Q: The target is a zinc finger DNA binding protein from Obtectomera: MTSQYGDLLARVSSLEKDNIEYKERVSTLENKLELLDKHACGSTIEIRNIPKQINKSKQVITKIVKDIGLALNLEAPIQDAEVRDIHRSKSEAIVVEFTCVSKKESIVAGYKKLNKDRRENKEQQLNTTQINLPEPPRVIYISEFLTLKARHLFYIARESVKNKKLLAAWTSYGKVLVKKEEGATPVRIDEEEDLFKLVI

The starting nanobody, numbered sequentially, is: QVQLQESGGGLVQPGGSLRLSCAASGSSISSNIVGWYRQTPGNQRELVATIFSGGFTMYADSLKGRFTISRENAENTVYLQMNSLKPEDTAIYYCKYVDFPGGTDGEPYWGQGTQVTVSS

In silico complex, binder last:
């Protein structure tokens, strides 16, 4: 046996040990990311399709969000003290973190109700001309801001509905919920395995 | 930027087999959602199979267990094994990668497609 062969075996063993350690490091970092993401998402909404403003100040974006609140006919207007953080994401969506979950939930519920009522009355969906932004009108979309894990689970749930393996899928309080069939109790989905137990 | 390259299509007789490949570049597929869809002229793309981030798979009911989706992480490639092929399987087969850059909606990326023709 040559010393070169022994050196090669030692290098392979070291690389295998490093690979295991790096996999553990990645898993740890992913878990920390999920915890941080969960902390940020529970009182956060995403507002899409709002044209980029020349003045990128948070005051301008905050005014747009407050005008949206007025257009939703909320029982209480959105106040500055209720906004903990506000910014544009890379996808140019407006991301708003509120100080409490109840305010986020009232906005999401108000948006869903407004759209339902307008659809039934054959009226225009919520759009930018209704919040003092220029023509042409752009439809405004509001949703819960989901963690990356919840986004993946919700996508799978919606695909399972399209494929007729589930009756319905939705989100509530940042959680994915599904209904297998008419009359069934809704089921909360926290892992991919939870979905597969229902659709097998 | 994610790019998808399908391959493995061609002409095959009824009862034959083909293996389609979808090689991805610009992103890893090991922790993401990848699917196969097919399209005939004048129709919408329809689901064939999806492999999810945790490795679970879902198939269109009409395929009756003839197709198998799998993933090879070392080559960043997803496969579709198609057995017992029938003339009605003739279509363009597309690979779909779904990315989640923000919010609740996934952003799909499609390949250019590979033709599968089942004819005697």
């Amino acid at each position: 046996m040559t010393s070169q062969y022994g050196d090669l075996l030692a290098r392979v063993s070291s690389l295998e040990k490093d690979n295991i350690e790096y996999k553990e490091r990645v898993s740890t970092l992913e878990n920390k990311l999920e915890l941080l993401d969960k902390h940020a998402c529970g009182s956060t909404i995403e507002i899409r399709n709002i044209p980029k403003q020349i003045n990128k100040s948070k005051q301008v974006i905050t005014k747009i969000v407050k005008d949206i609140g007025l257009a939703l006919n909320l029982e209480a207007p959105i106040q500055d003290a209720e906004v903990r953080d506000i910014h544009r994401s890379k996808s140019e969506a407006i991301v708003v973190e509120f100080t409490c979950v109840s305010k986020k939930e009232s906005i999401v519920a108000g948006y869903k109700k407004l759209n339902k009522d307008r659809r039934e009355n054959k009226e225009q969906q919520l759009n930018t001309t209704q919040i003092n932004l220029p023509e042409p009108p752009r439809v405004i979309y509001i949703s819960e801001f989901l963690t990356l894990k919840a986004r993946h689970l919700f996508y799978i749930a919606r695909e399972s509905v399209k494929n007729k393996k589930l009756l319905a899928a939705w989100t509530s309080y940042g959680k994915v919920l599904v209904k297998k069939e008419e009359g069934a109790t809704p089921v909360r989905i926290d892992e991919e395995e939870d979905l597969f137990k229902l659709v097998i | 930027q994610v790019q998808l390259q399908e391959s493995g299509g061609g002409l095959v007789q009824p009862g034959g087999s083909l293996r389609l490949s979808c090689a991805a570049s610009g992103s890893s597929i090991s922790s993401n959602i990848v699917g196969w869809y097919r399209q005939t002229p004048g129709n919408q793309r329809e689901l064939v199979a999806t492999i999810f981030s945790g490795g679970f798979t879902m198939y269109a009911d009409s395929l009756k267990g003839r197709f198998t989706i799998s993933r090879e992480n070392a080559e960043n490639t997803v496969y579709l094994q198609m057995n017992s092929l029938k003339p009605e399987d003739t279509a363009i087969y597309y690979c779909k990668y779904v990315d989640f850059p923000g919010g609740t909606d996934g952003e799909p990326y499609w390949g250019q497609g590979t033709q599968v023709t089942v004819s005697s």

A: All structures and outcomes here are computational predictions, not measurements.

Q: Is binding gained or reduced with T104I in CDR3?

A: Neither; predicted binding is about the same, so the starting design remains the template. Isoleucine keeps threonine's backbone hydrogen bond to target R158 and adds packing against target R48, L146 and F154. Elsewhere, binder M58 loses contact with target E159, which may offset that gain.

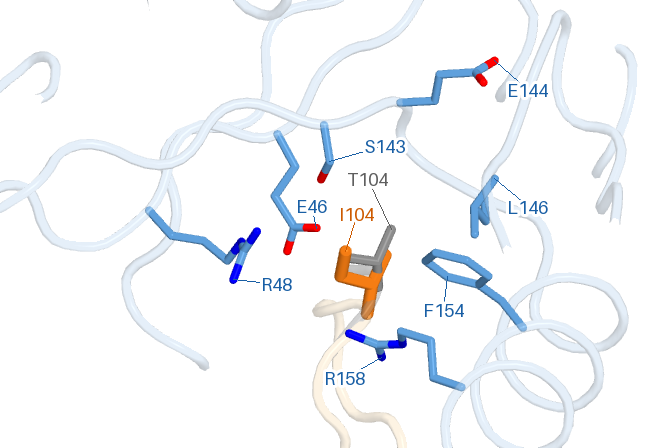
T104I (old side chain gray, new orange) with target residues in blue, including R48, L146, F154 and R158. Dashes in these pictures mark polar contacts in a single prediction; the text follows the consensus of the predictions, so the two can differ.

Q: Does F100L in CDR3 reduce the binder's hold?

A: Yes, the predicted hold is reduced, so F100 stays. It lies against target R151, H152 and Y155, and its backbone hydrogen-bonds to R151. The leucine variant cannot be placed reliably, suggesting that this helical patch prefers a broad aromatic ring.

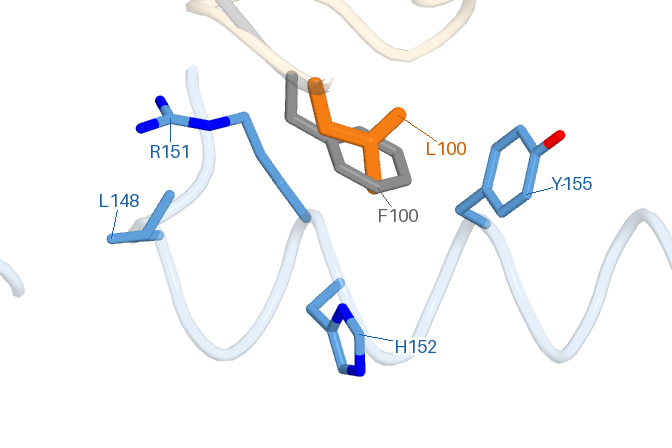
F100L beside target L148, R151, H152 and Y155.

Q: Is G54K with F56Y, both in CDR2, a downgrade?

A: No, a predicted upgrade, and the new template. Lysine keeps glycine's backbone hydrogen bond to target E192 and adds packing there. Tyrosine covers target E192, E193 and F196 as phenylalanine does, while binder M58 gains contact with target S160. A positive charge plausibly suits this acidic helix, but neither mutation is tested alone.

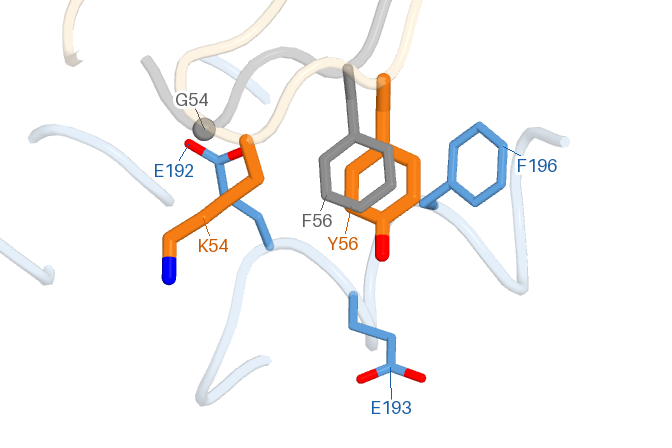
G54K and F56Y with target E192, E193 and F196.

Q: Are I33V, S53P and K54G together enhancing, neutral or detrimental?

A: Detrimental to predicted affinity, and none is kept. In the template, I33 in CDR1 rests against target H152 and Y155, while S53 and K54 hydrogen-bond to target E192. The variant has no dependable placement. Valine's shorter reach, proline's lack of a hydroxyl or the missing lysine could each matter.

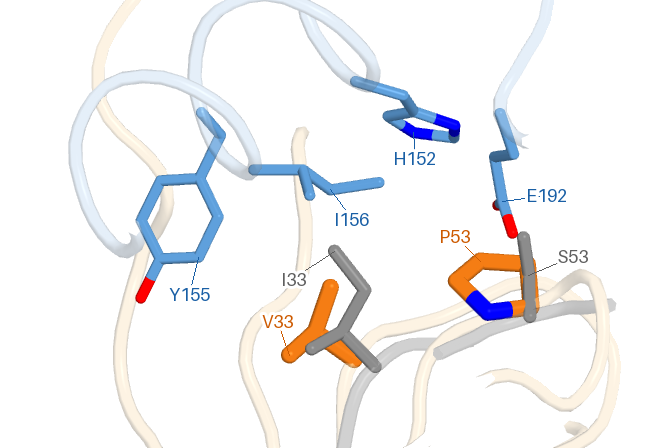
I33V and S53P near target H152, Y155, I156 and E192.

Q: Does the variant with I33L, V98P and G103R bind more tightly or more loosely?

A: Far more loosely, by prediction, so the template stands. Binder I33 and V98 both meet target Y155, and the G103 backbone bonds to target R151. How the variant sits is uncertain. Proline or a bulky arginine might distort CDR3, but the blame cannot be assigned.

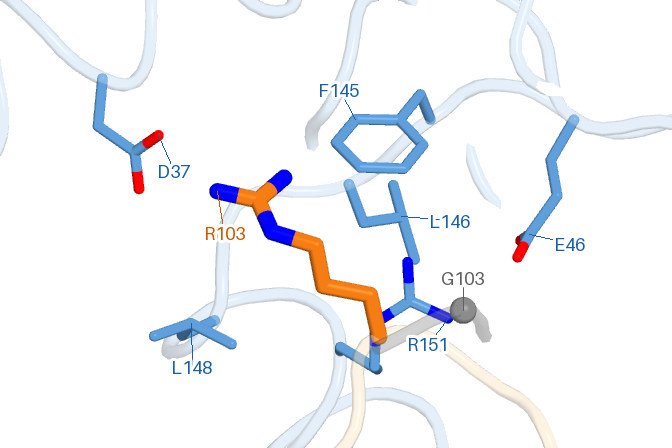
G103R with target E46, F145, L146 and R151.

Q: Is binding gained or reduced with K54H, K96Y and F100Y?

A: Greatly reduced in the prediction, and all are dropped. The template's K54 contacts target E192, its K96 hydrogen-bonds to target Y155, and its F100 covers target L148, R151, H152 and Y155. No trustworthy arrangement emerges for the variant. Removing lysines near acidic residues and crowding target Y155 are possible causes.

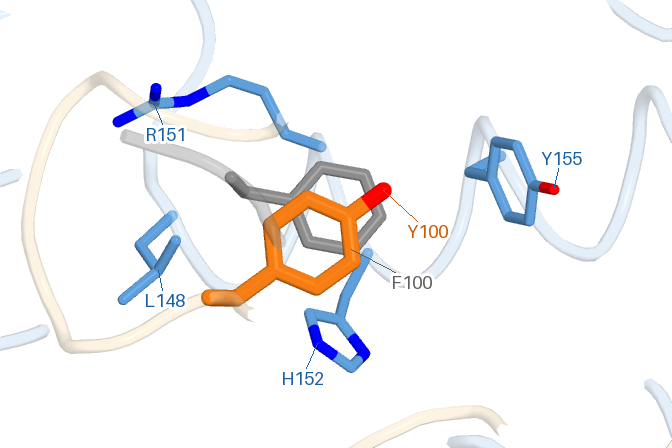
F100Y, with the variant laid onto the template's pose, beside target L148, R151, H152 and Y155.

Q: Do S31H and I33L in CDR1 weaken the hold?

A: Yes, the modelled hold is weaker, so neither is kept. Binder S31 grazes target H152, whereas histidine finds no consistent partner. Leucine keeps isoleucine's contacts with target H152 and Y155 and also reaches I156. These contacts do not explain the decline.

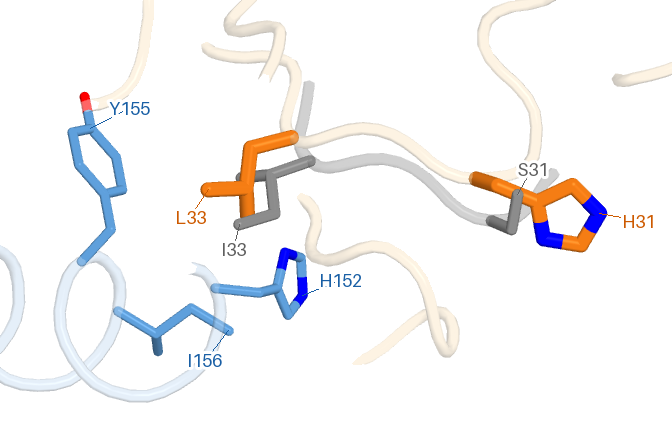
S31H and I33L near target H152, Y155 and I156.

Q: Should F52S with M58T in CDR2 count as a downgrade?

A: Yes, a large predicted downgrade, leaving the template unchanged. Binder F52 presses against target I156, and binder M58 lies along target E159, S160 and N163. The variant's position is unresolved; short polar side chains probably cover this helix poorly.

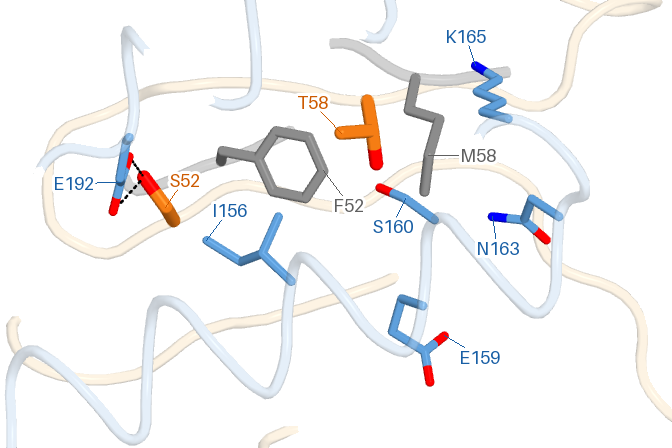
F52S and M58T with target I156, E159, S160 and N163.

Q: How would you classify the combined effect of S53T, Y56K and G102A?

A: Neutral for computed affinity, so they are not adopted. Threonine preserves serine's hydrogen bond to target E192. Lysine retains tyrosine's packing against target F196 but not E192 or E193. Where glycine only brushes target R151, alanine meets target F145 and makes a backbone hydrogen bond to target S91. Other contacts shift too, and gains may balance losses.

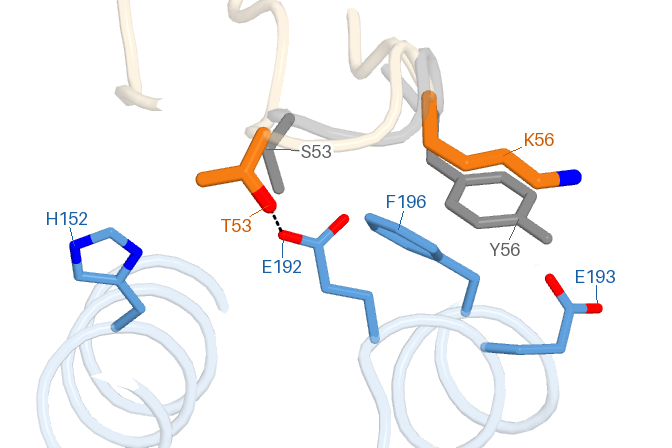
S53T and Y56K beside target H152, E192, E193 and F196.

Q: Does G103S in CDR3 make binding tighter or looser?

A: Tighter, by prediction, and this becomes the template. Glycine's backbone hydrogen bond to target R151 gives way to a serine hydrogen bond with E46, on a target strand. Binder S53 also gains a backbone bond to target E192. A small hydroxyl suits a carboxylate, which may explain the benefit.

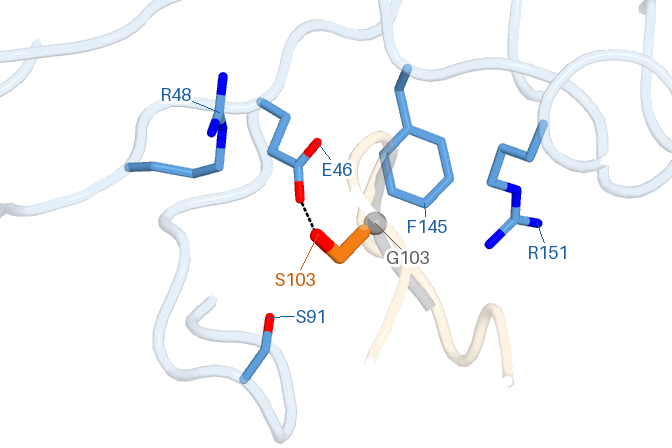
G103S with target E46, R48, S91, F145 and R151.

Q: Is binding gained or reduced with F52M, M58L and G102Y?

A: Gained in the prediction, and all three carry forward. Methionine 52 keeps phenylalanine's contact with target I156 and adds E192. Leucine 58 retains target K165 but gives up E159 and S160. Tyrosine 102 rests against K90 in a target loop, where glycine makes only glancing contacts nearby.

Binder Y37 gains a hydrogen bond to target Y155, while binder S103 loses its bond to target E46. Unlike serine and threonine, the new residues at 52 and 58 preserve hydrophobic bulk, which may matter, though no mutation earns individual credit.

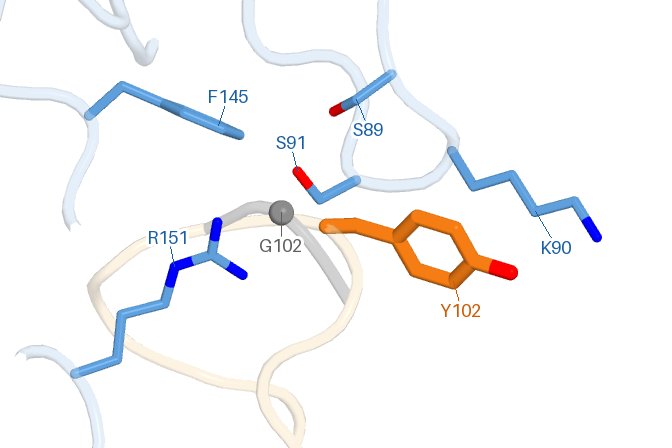
G102Y near target S89, K90, S91 and F145.

Q: Do S31Y, Y102H and D105E reduce the hold?

A: No, the predicted hold is essentially unaffected, and the template stays. Position 31 still only skims target H152, and histidine takes over against target K90. Glutamate keeps aspartate's salt bridges to target R48 and R158 and adds packing against R48. Binder Y37 loses its bond to target Y155, but the chemistry is largely conserved.

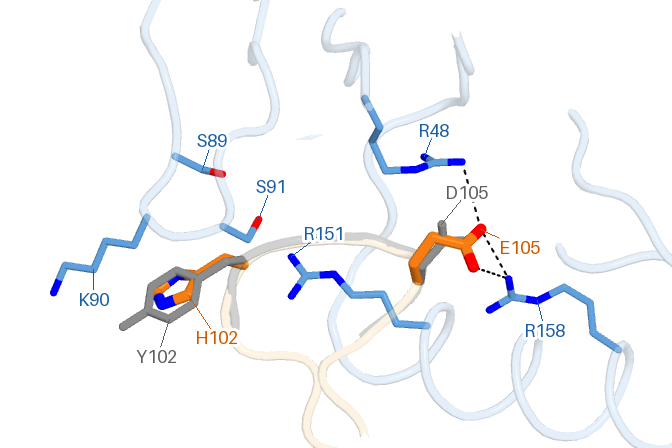
Y102H and D105E with target R48, K90 and R158.

Q: Is the variant with T50I, Y56R and Y102I a downgrade?

A: Yes, a predicted downgrade, so it is set aside. Position 50 goes from grazing target I156 to packing against I156 and E159. Arginine 56 keeps target F196 but trades packing against target E192 and E193 for a salt bridge to E193. Position 102 shifts from target K90 to S89, and binder K54 loses a salt bridge to target E191. The new contacts apparently fail to repay those losses.

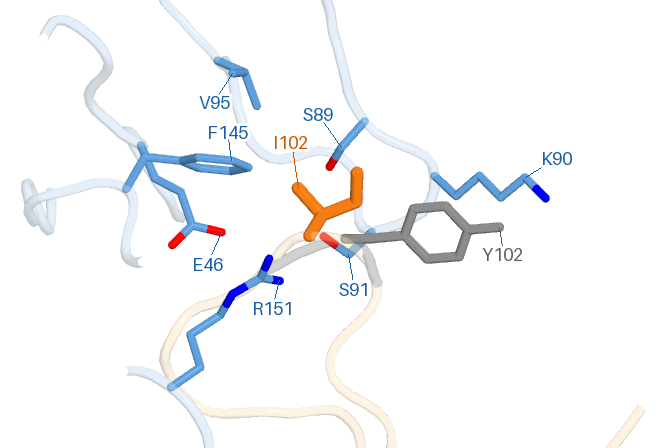
Y102I beside target S89, K90, S91 and F145.

Q: Are L58K, Y59F and S103V enhancing, neutral or detrimental?

A: Strongly detrimental to predicted affinity, and none is retained. Binder L58 leans on target K165, the backbone of binder Y59 bonds to that same lysine, and binder S103 lightly touches target E46, S91 and R151. The variant yields no reliable complex. Repulsion between the new lysine and target K165 is plausible, but the other mutations could contribute.

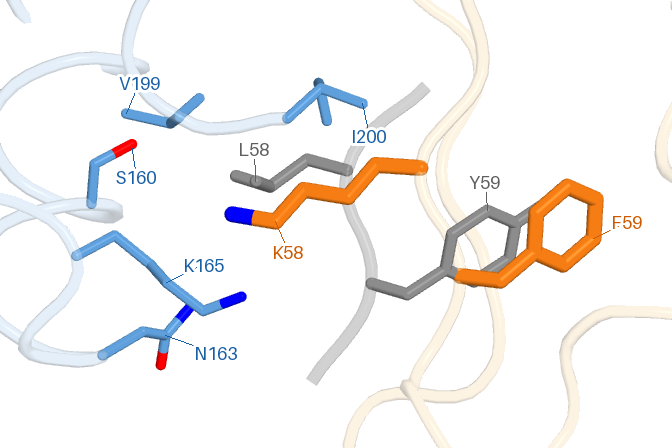
L58K and Y59F near target S160, N163, K165 and V199.

Q: With T57A, V98A and D105Y, is binding tighter or looser?

A: Predicted binding is tighter, making this the template. Like the residues they replace, alanine 57 skims target F196 and alanine 98 contacts target Y155. Tyrosine 105 exchanges aspartate's salt bridges for packing against target R48, F154 and R158. An aromatic ring can lie against arginine's flat charged group, which may compensate.

Elsewhere, binder K96 gains a salt bridge to target E159, binder L58 reaches target F196, and binder P101 makes a backbone bond to target R151. Binder Y37 and F100 lose their contacts with target Y155 and H152, respectively. The gain belongs to the combination.

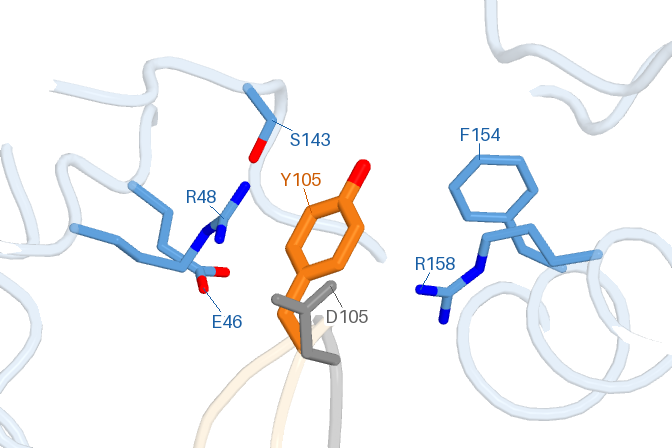
D105Y with target R48, F154 and R158.

Q: Is binding gained or reduced with S53L?

A: Neither; computed binding is about unchanged, so serine stays. Leucine loses the side-chain hydrogen bond to target E192, keeps the backbone one and meets target H152. Binder F100 regains contact with that histidine, but binder K96 comes near the like-charged target K162. These changes may cancel out.

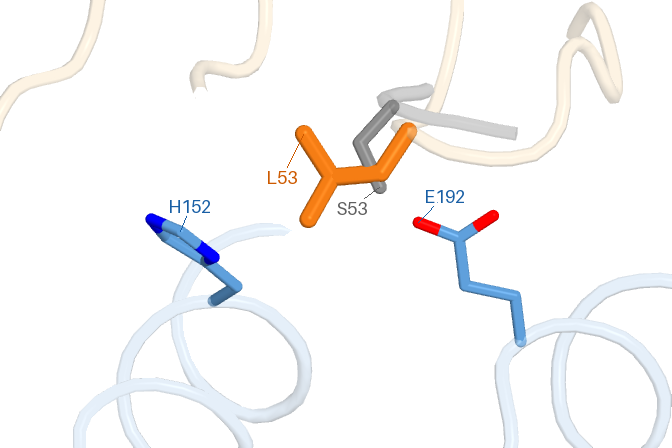
S53L beside target H152 and E192.

Q: Which design is best overall?

A: The one carrying F52M, G54K, F56Y, T57A, M58L, V98A, G102Y, G103S and D105Y. Its predicted binding is far better than the starting design's, with moderate confidence in the modelled interface.

Its sequence is: QVQLQESGGGLVQPGGSLRLSCAASGSSISSNIVGWYRQTPGNQRELVATIMSKGYALYADSLKGRFTISRENAENTVYLQMNSLKPEDTAIYYCKYADFPYSTYGEPYWGQGTQVTVSS

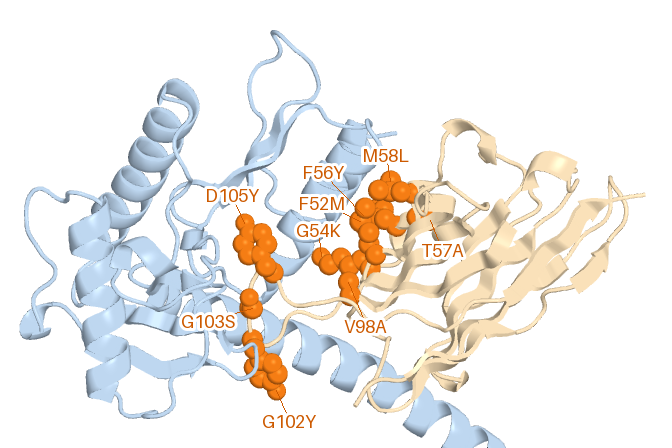
The final complex, with the target pale blue, the binder pale orange and side chains that differ from the start as orange spheres.

Q: What does this target want from a binder?

A: The predictions favor hydrophobic cover for the target helix bearing R151, Y155 and I156, supplied by binder I33, M52, A98 and an aromatic F100. Binder Y37 and K96 provide polar partners for target E159. Along target E191 to V199, they favor hydrogen bonds from binder 53 and 54, with lysine at 54, a ring at 56 and a hydrophobic side chain at 58. Binder D61 and the Y59 backbone engage target K165.

In CDR3, they favor serine at 103 facing target E46, the only gain traced to a single mutation. Tyrosines at 102 and 105 fit against target lysine and arginines, although histidine at 102 and an acid at 105 are also accommodated. Positions 53 and 104 tolerate larger hydrophobic residues that keep their backbone bonds.

The predictions disfavor leucine at 100. Less certainly, because the mutations come in groups, they argue against replacing I33 or K96, short polar residues at 52 and 58, lysine at 58, and proline at 53 or 98.